How does a binder grip a surface where acidic side chains, which are costly to strip of water, lie beside exposed hydrophobic ones? That is the problem posed by this site on the endospore appendages core domain-containing protein of Anaeromicrobium sediminis. The binder is a nanobody, with binding loops CDR1, CDR2 and CDR3. All structures and binding outcomes here are computed, not measured.

Target sequence: MRILGICSPRERVTNLIKKCFTPDCGENEIIWMANGLVNPCATIVFNFTKACSAGGTIQITLTRNNGTTRVITLNQGESRAITIDGIDEIEVMCSGNADQGTCAINMCMIIHYDRC

Starting nanobody: QVQLQESGGGLVQAGGSLRLSCTASGRTSSISAMGWFRQAPGKEREFVATVRWLSGRTDYADSVKGRFTISRDNAKNTVYLQMNSLKPEDTAVYYCAALRKLAGSKTLEVAYWGQGTQVTVSS

Predicted complex (target, then binder):
Amino acid sequence: MRILGICSPRERVTNLIKKCFTPDCGENEIIWMANGLVNPCATIVFNFTKACSAGGTIQITLTRNNGTTRVITLNQGESRAITIDGIDEIEVMCSGNADQGTCAINMCMIIHYDRC
Amino acid sequence: QVQLQESGGGLVQAGGSLRLSCTASGRTSSISAMGWFRQAPGKEREFVATVRWLSGRTDYADSVKGRFTISRDNAKNTVYLQMNSLKPEDTAVYYCAALRKLAGSKTLEVAYWGQGTQVTVSS
Repeated sequence: MRILGICSPRERVTNLIKKCFTPDCGENEIIWMANGLVNPCATIVFNFTKACSAGGTIQITLTRNNGTTRVITLNQGESRAITIDGIDEIEVMCSGNADQGTCAINMCMIIHYDRC
Repeated sequence: QVQLQESGGGLVQAGGSLRLSCTASGRTSSISAMGWFRQAPGKEREFVATVRWLSGRTDYADSVKGRFTISRDNAKNTVYLQMNSLKPEDTAVYYCAALRKLAGSKTLEVAYWGQGTQVTVSS
């Protein structure tokens, strides 16, 4: 006797992304885009290793596919972990100006999404 | 999610001047530069000028150097294109563009376009 038909869930894909970024000081830069992933969920660790100047910060903006944002600000030597659903874009901007060169931030990201 | 609104187009005689304006709204903090492109009838859209939002650095197409000047007012989220010594070949629809920077790239990419404003230069 059968009560319900159940369809299999779509297959989930998992990717690990590890990268060091060296954004230009004072510039807003995109470090990752989902670009249309289905049902994305990510756990991300940021490690801010080099500020543009003493006391400088990095602003990390995480944009969800519903348009809402989460903003994280780190001082040099700080790290932060976040789990976020619906992740669409990650942008960074180091405080400072163009003549100060670059800052540095590491990102380690595990992202899950439905197979394309 | 950036909307761009151009203004200032119109009809002008050769040798004359026009000033275009473009105001950005929405999530403007994501913009790295703003600029202008143009498209004449039957031709592909071509680069005219850009200005970096924070540094103010400008770039121009060779065809407009010395005649056009791009500037910005960050407080108003507005970019201007002063077009002097206009020629009939400058006739086109001028599109405002907002550009974003990908990490690790030396180039900017157009992320948002305006609807365009007509500039017509009569001989």

Numbering runs sequentially along each chain, not by an antibody scheme. Each variant mutates the best design so far and is compared with it, and its mutations carry forward only if it ranks better.

What follows from S to K at position 32, in CDR1?

Prediction: The variant ranks far worse. Serine hydrogen-bonds to the backbone of target N28, whereas the lysine variant has no reliable pose. A long, charged side chain may not suit this close polar contact.

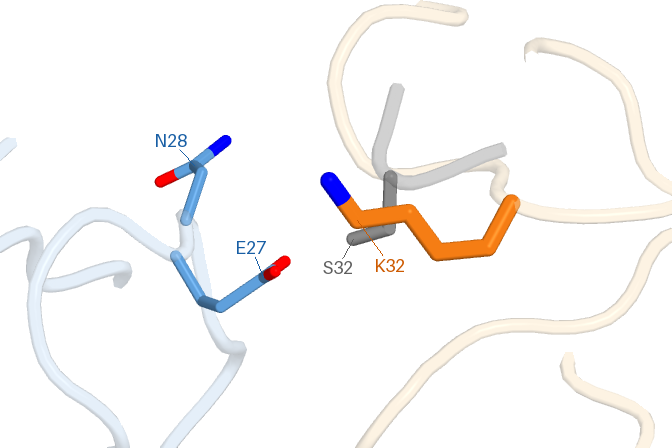
S to K at position 32 near target E27 and N28, with the old side chain gray, the new orange and target residues blue. Only one of the repeated predictions is pictured each time, with dashes for its possible hydrogen bonds; only those that persist from model to model count as bonds in the text.

How do L to D at position 54 (CDR2) and L to V at position 102 (CDR3) fare together?

Prediction: They rank worse. Beforehand, binder L54 grazes target G26 and M93, and binder L102 rests against target I30. The new complex is uncertain, and neither mutation can be singled out.

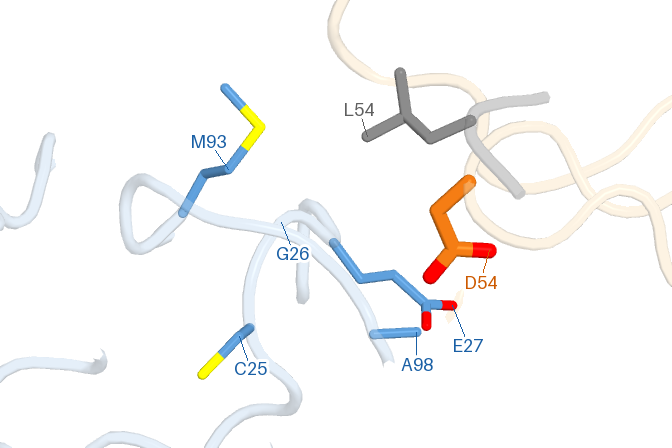
L to D at position 54, near target G26, E27 and M93.

What about L to I at position 54 with R to H at position 100, in CDR3?

Prediction: This pair ranks worse, with no dependable placement. Binder R100 lies against target I30 and forms salt bridges with target E89 and E91. Histidine, shorter and mostly neutral, probably cannot replace it, though the isoleucine may also matter.

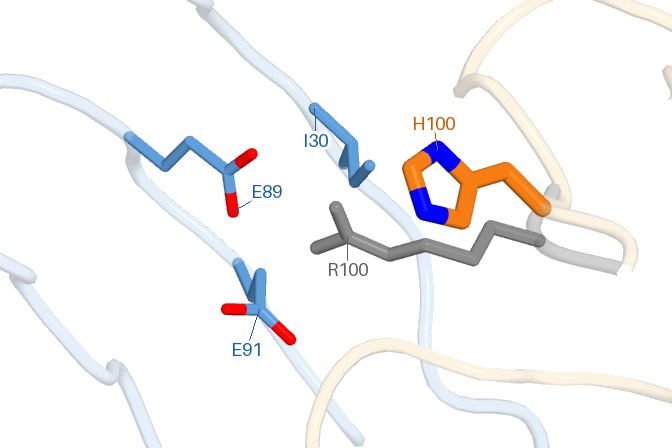
R to H at position 100, near target I30, E89 and E91.

What happens with S to N at position 32 and L to R at position 54?

Prediction: The variant ranks better and becomes the best design so far. Binder N32 keeps the backbone bond to target N28 and adds a hydrogen bond to target E27. Binder R54 settles against target M93, which leucine only brushed, and its charge may suit the acidic surroundings. Either mutation could account for the gain.

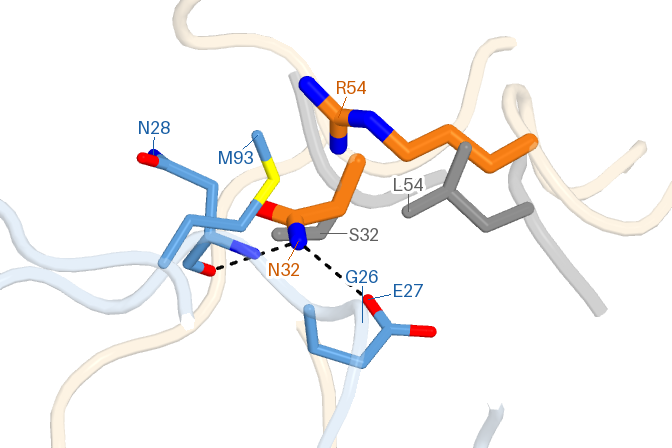
S to N at position 32 and L to R at position 54, near target E27, N28 and M93.

Does R to K at position 54 matter?

Prediction: The ranking is about the same, so arginine stays. Lysine gives up the packing against target M93 and only skims target G26 and G96, suggesting that this packing is dispensable.

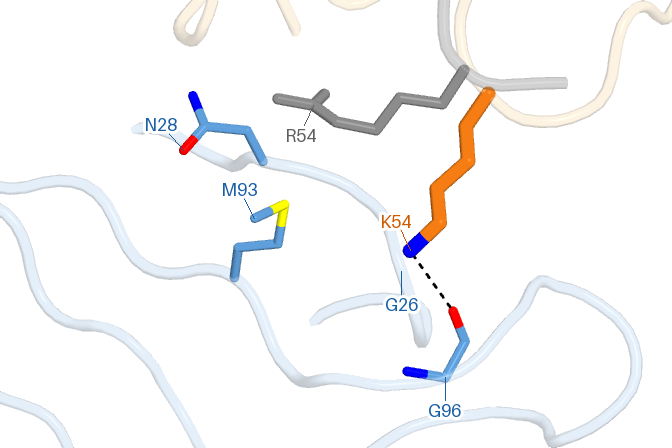
R to K at position 54, near target G26, M93 and G96.

How about S to H at position 30 (CDR1) with A to I at position 103 (CDR3)?

Prediction: It ranks far worse, and its pose is unresolved. Binder S30 lightly touches target N28 and E91. Binder A103 nestles against target F21 and I31 and shares a backbone hydrogen bond with target I30. Branched isoleucine might crowd that pairing, but its effect is not isolated.

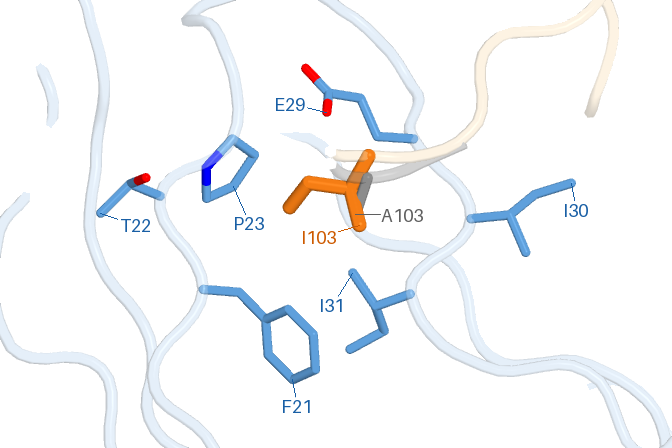
A to I at position 103, near target F21, I30 and I31.

What does L to R at position 102 do?

Prediction: It ranks better and is carried forward. Leucine's packing against target I30 gives way to glancing contacts with target E29, I30 and M33. These do not explain the gain, though longer-range attraction to the acidic surface might.

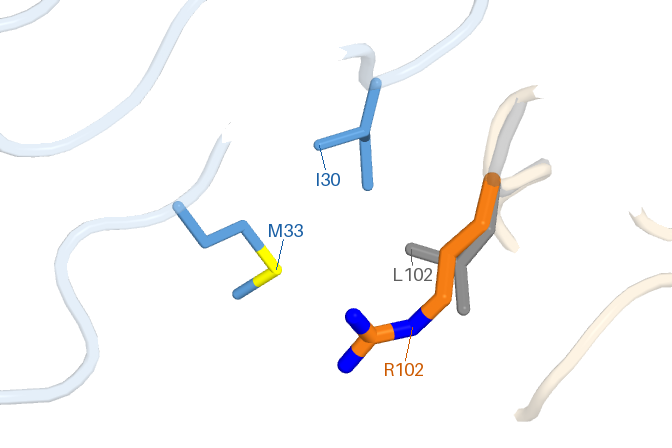
L to R at position 102, near target I30 and M33.

What comes of R to N at both position 27 (CDR1) and position 100?

Prediction: The result ranks far worse and cannot be placed reliably. In the best design so far, both arginines form salt bridges with target E91, and binder R100 also reaches target E89. Neutral asparagines cannot pair charges, a likely reason for the drop.

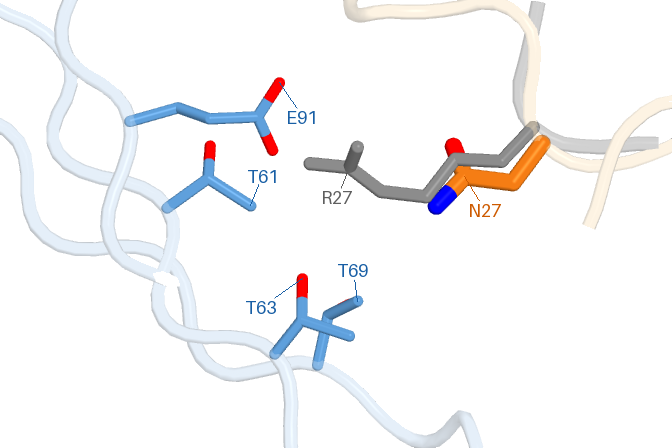
R to N at position 27, overlaid on the earlier pose, near target T61, T63 and E91.

Where do N to Y at position 32 and R to L at position 54 leave the design?

Prediction: It ranks worse. Tyrosine trades asparagine's hydrogen bonds for packing against target E27 and E29, while leucine only brushes target M93. Elsewhere, binder R102 gains packing with target I30, and binder A103 loses it with target I31. The lost contacts may outweigh the new ones.

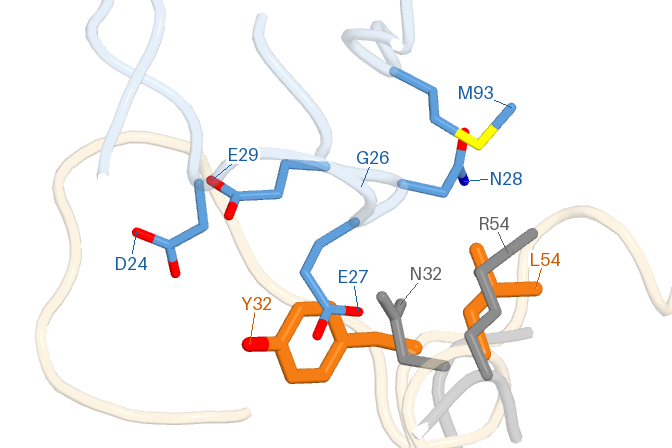
N to Y at position 32 and R to L at position 54, near target E27, E29 and M93.

And N to Y at position 32 with R to N at position 102?

Prediction: This also ranks worse. Tyrosine hydrogen-bonds to target D24 and lies against target E27 and E29, but the original hydrogen bonds go, and binder A103 again loses its packing with target I31. Binder position 102 keeps its faint contacts but sheds its charge, so either mutation could be responsible.

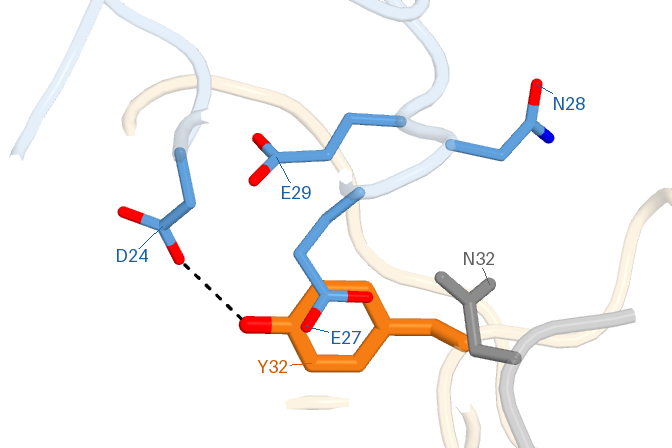
N to Y at position 32, near target D24, E27, N28 and E29.

What is the effect of S to Y at position 30 with R to S at position 100?

Prediction: The variant ranks far worse, with no trustworthy pose. Serine cannot reproduce arginine's salt bridges to target E89 and E91, and tyrosine adds bulk beside target N28. Both changes may contribute.

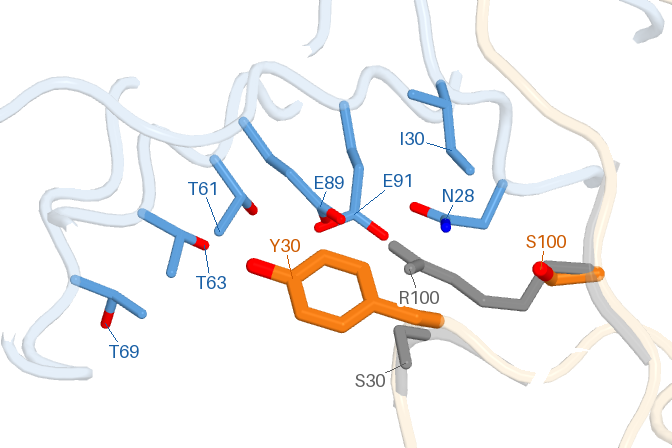
S to Y at position 30 and R to S at position 100, overlaid on the earlier pose, near target N28, E89 and E91.

How does L to F at position 99, in CDR3, compare?

Prediction: It ranks about level, and leucine stays. Neither side chain makes steady contact with the target, which probably explains the indifference.

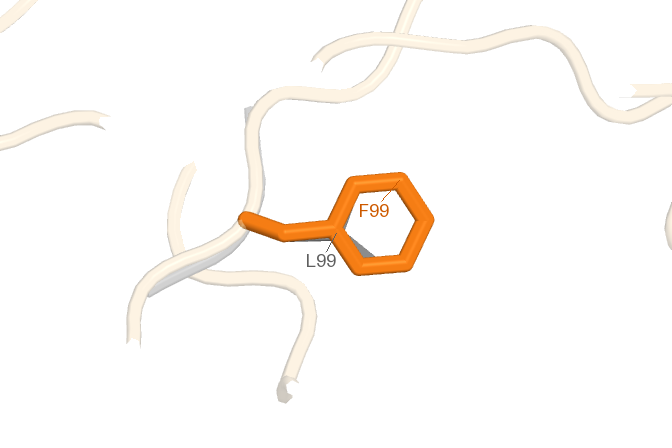
L to F at position 99, with no target residue close enough to draw.

What if R to F at position 100 accompanies K to M at position 101?

Prediction: Together they rank far worse, leaving the pose uncertain. Binder K101 forms salt bridges with target D24 and E29 and a backbone hydrogen bond with target I30. Hydrophobic replacements remove both its charge and that of binder R100, probably leaving target acids without partners.

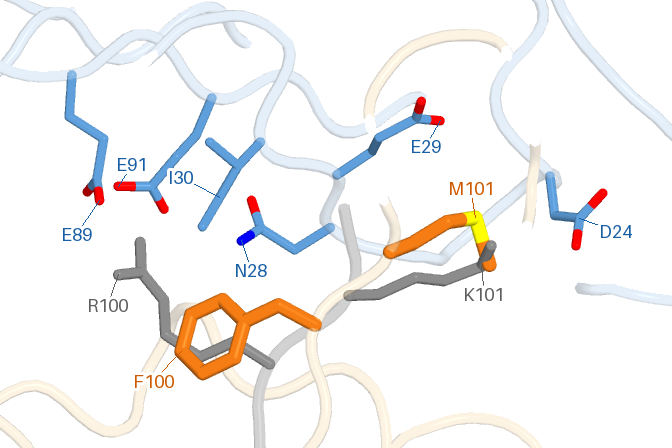
R to F at position 100 and K to M at position 101, near target D24, E29, E89 and E91.

Does S to F at position 29, in CDR1, shift the ranking?

Prediction: It is essentially unchanged, so serine stays. A faint contact with target N28 is replaced by packing against target T61, which apparently brings no net benefit.

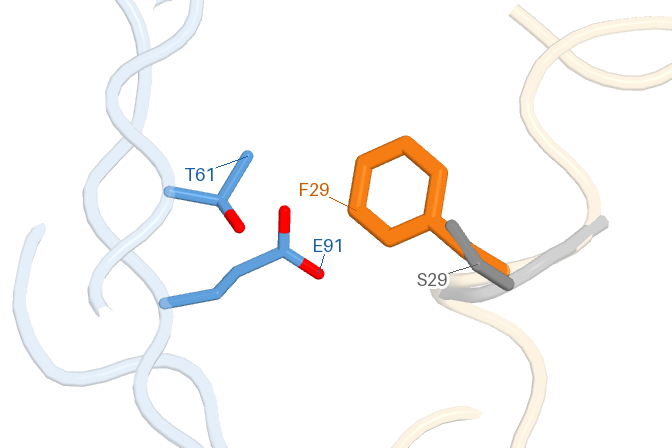
S to F at position 29, near target T61 and E91.

What about S to T at position 29 with S to E at position 30?

Prediction: This combination ranks far worse, and no convincing complex emerges. Both serines graze target N28, and binder S30 also borders target E91, which could repel the new glutamate. Threonine's share is unknown.

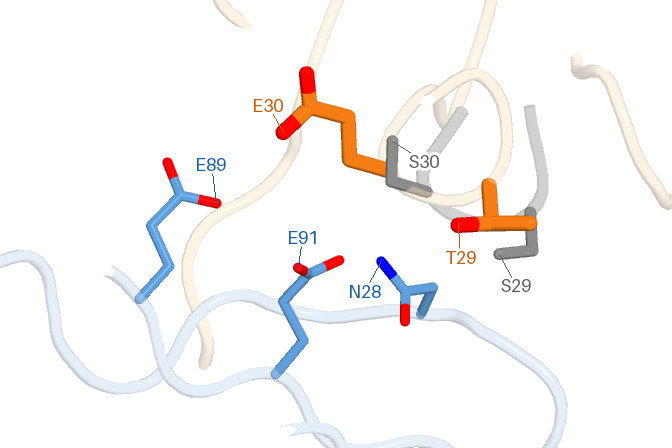
S to T at position 29 and S to E at position 30, near target N28, E89 and E91.

How does A to L at position 103 fare?

Prediction: It ranks worse. Leucine lies against target I30, I31, W32 and M33, but loses target F21, and binder positions 101 and 103 both lose their backbone bonds to target I30. New contacts, from binder K101 to target E27 and from binder K106 to target T22 and D24, do not compensate. The extra bulk seems to pry the backbones apart.

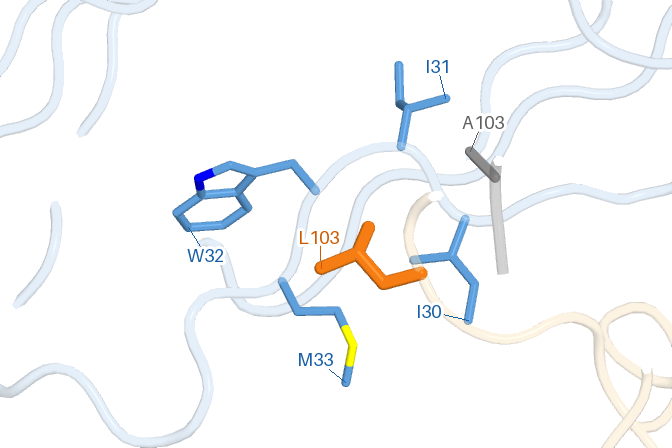
A to L at position 103, with the old binder overlaid on the new pose, near target I30, I31, W32 and M33.

What results from N to H at position 32?

Prediction: The variant ranks far worse and lacks a reliable pose. Histidine's ring probably cannot match the smaller amide's hydrogen bonds to target E27 and N28.

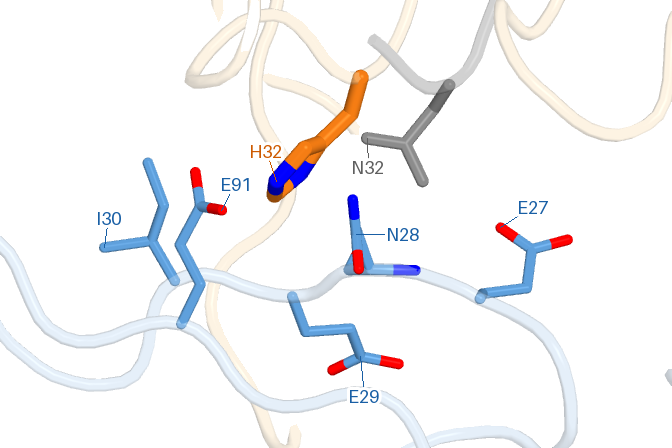
N to H at position 32, near target E27, N28 and E29.

What does S to D at position 30 do?

Prediction: It ranks far worse, with its placement in doubt. Serine only skims target N28 and E91, yet this lone mutation is costly, plausibly because it puts one carboxylate beside another.

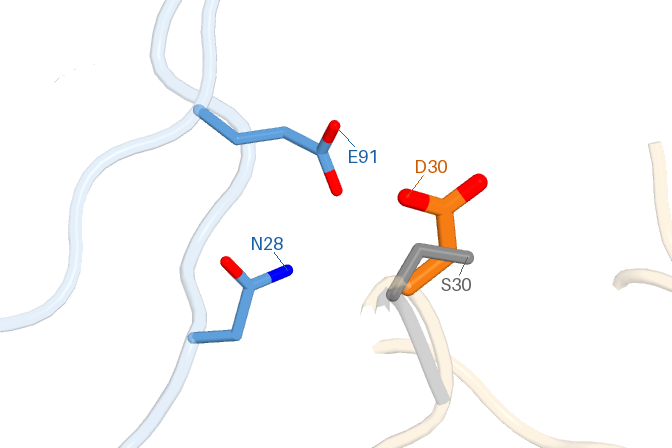
S to D at position 30, overlaid on the earlier pose, near target N28 and E91.

The best design overall carries S to N at position 32, L to R at position 54 and L to R at position 102. It ranks far better than the start, and its predicted interface is moderately confident.

Final nanobody: QVQLQESGGGLVQAGGSLRLSCTASGRTSSINAMGWFRQAPGKEREFVATVRWRSGRTDYADSVKGRFTISRDNAKNTVYLQMNSLKPEDTAVYYCAALRKRAGSKTLEVAYWGQGTQVTVSS

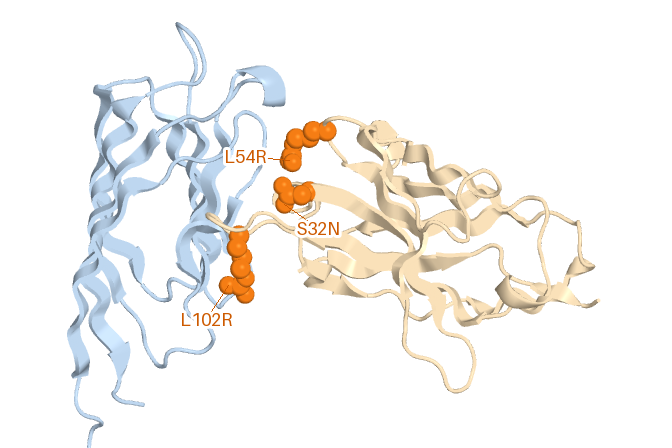
The final complex, with the target pale blue, the binder pale orange and mutated side chains as orange spheres.

Against this target, the predictions favor positive side chains arranged around a close backbone pairing. Binder R27 and R100 meet target E91, with R100 also reaching target E89. Binder R52 pairs with target E27, and binder K101 with target D24 and E29. Small alanine at binder position 103 fits against target F21 and I31 while preserving the backbone bonds to target I30. Elsewhere on the binder, the favored residues are a compact hydrogen-bonding asparagine at 32, serine at 30, arginine or lysine at 54, and arginine at 102.

The predictions argue against an acid at binder position 30, bulk at 103, and lysine or rings at 32. Every variant replacing binder R100 also ranks worse or far worse, although each carries a second mutation. Added hydrophobic contact is not favored when it costs the modelled hydrogen bonds.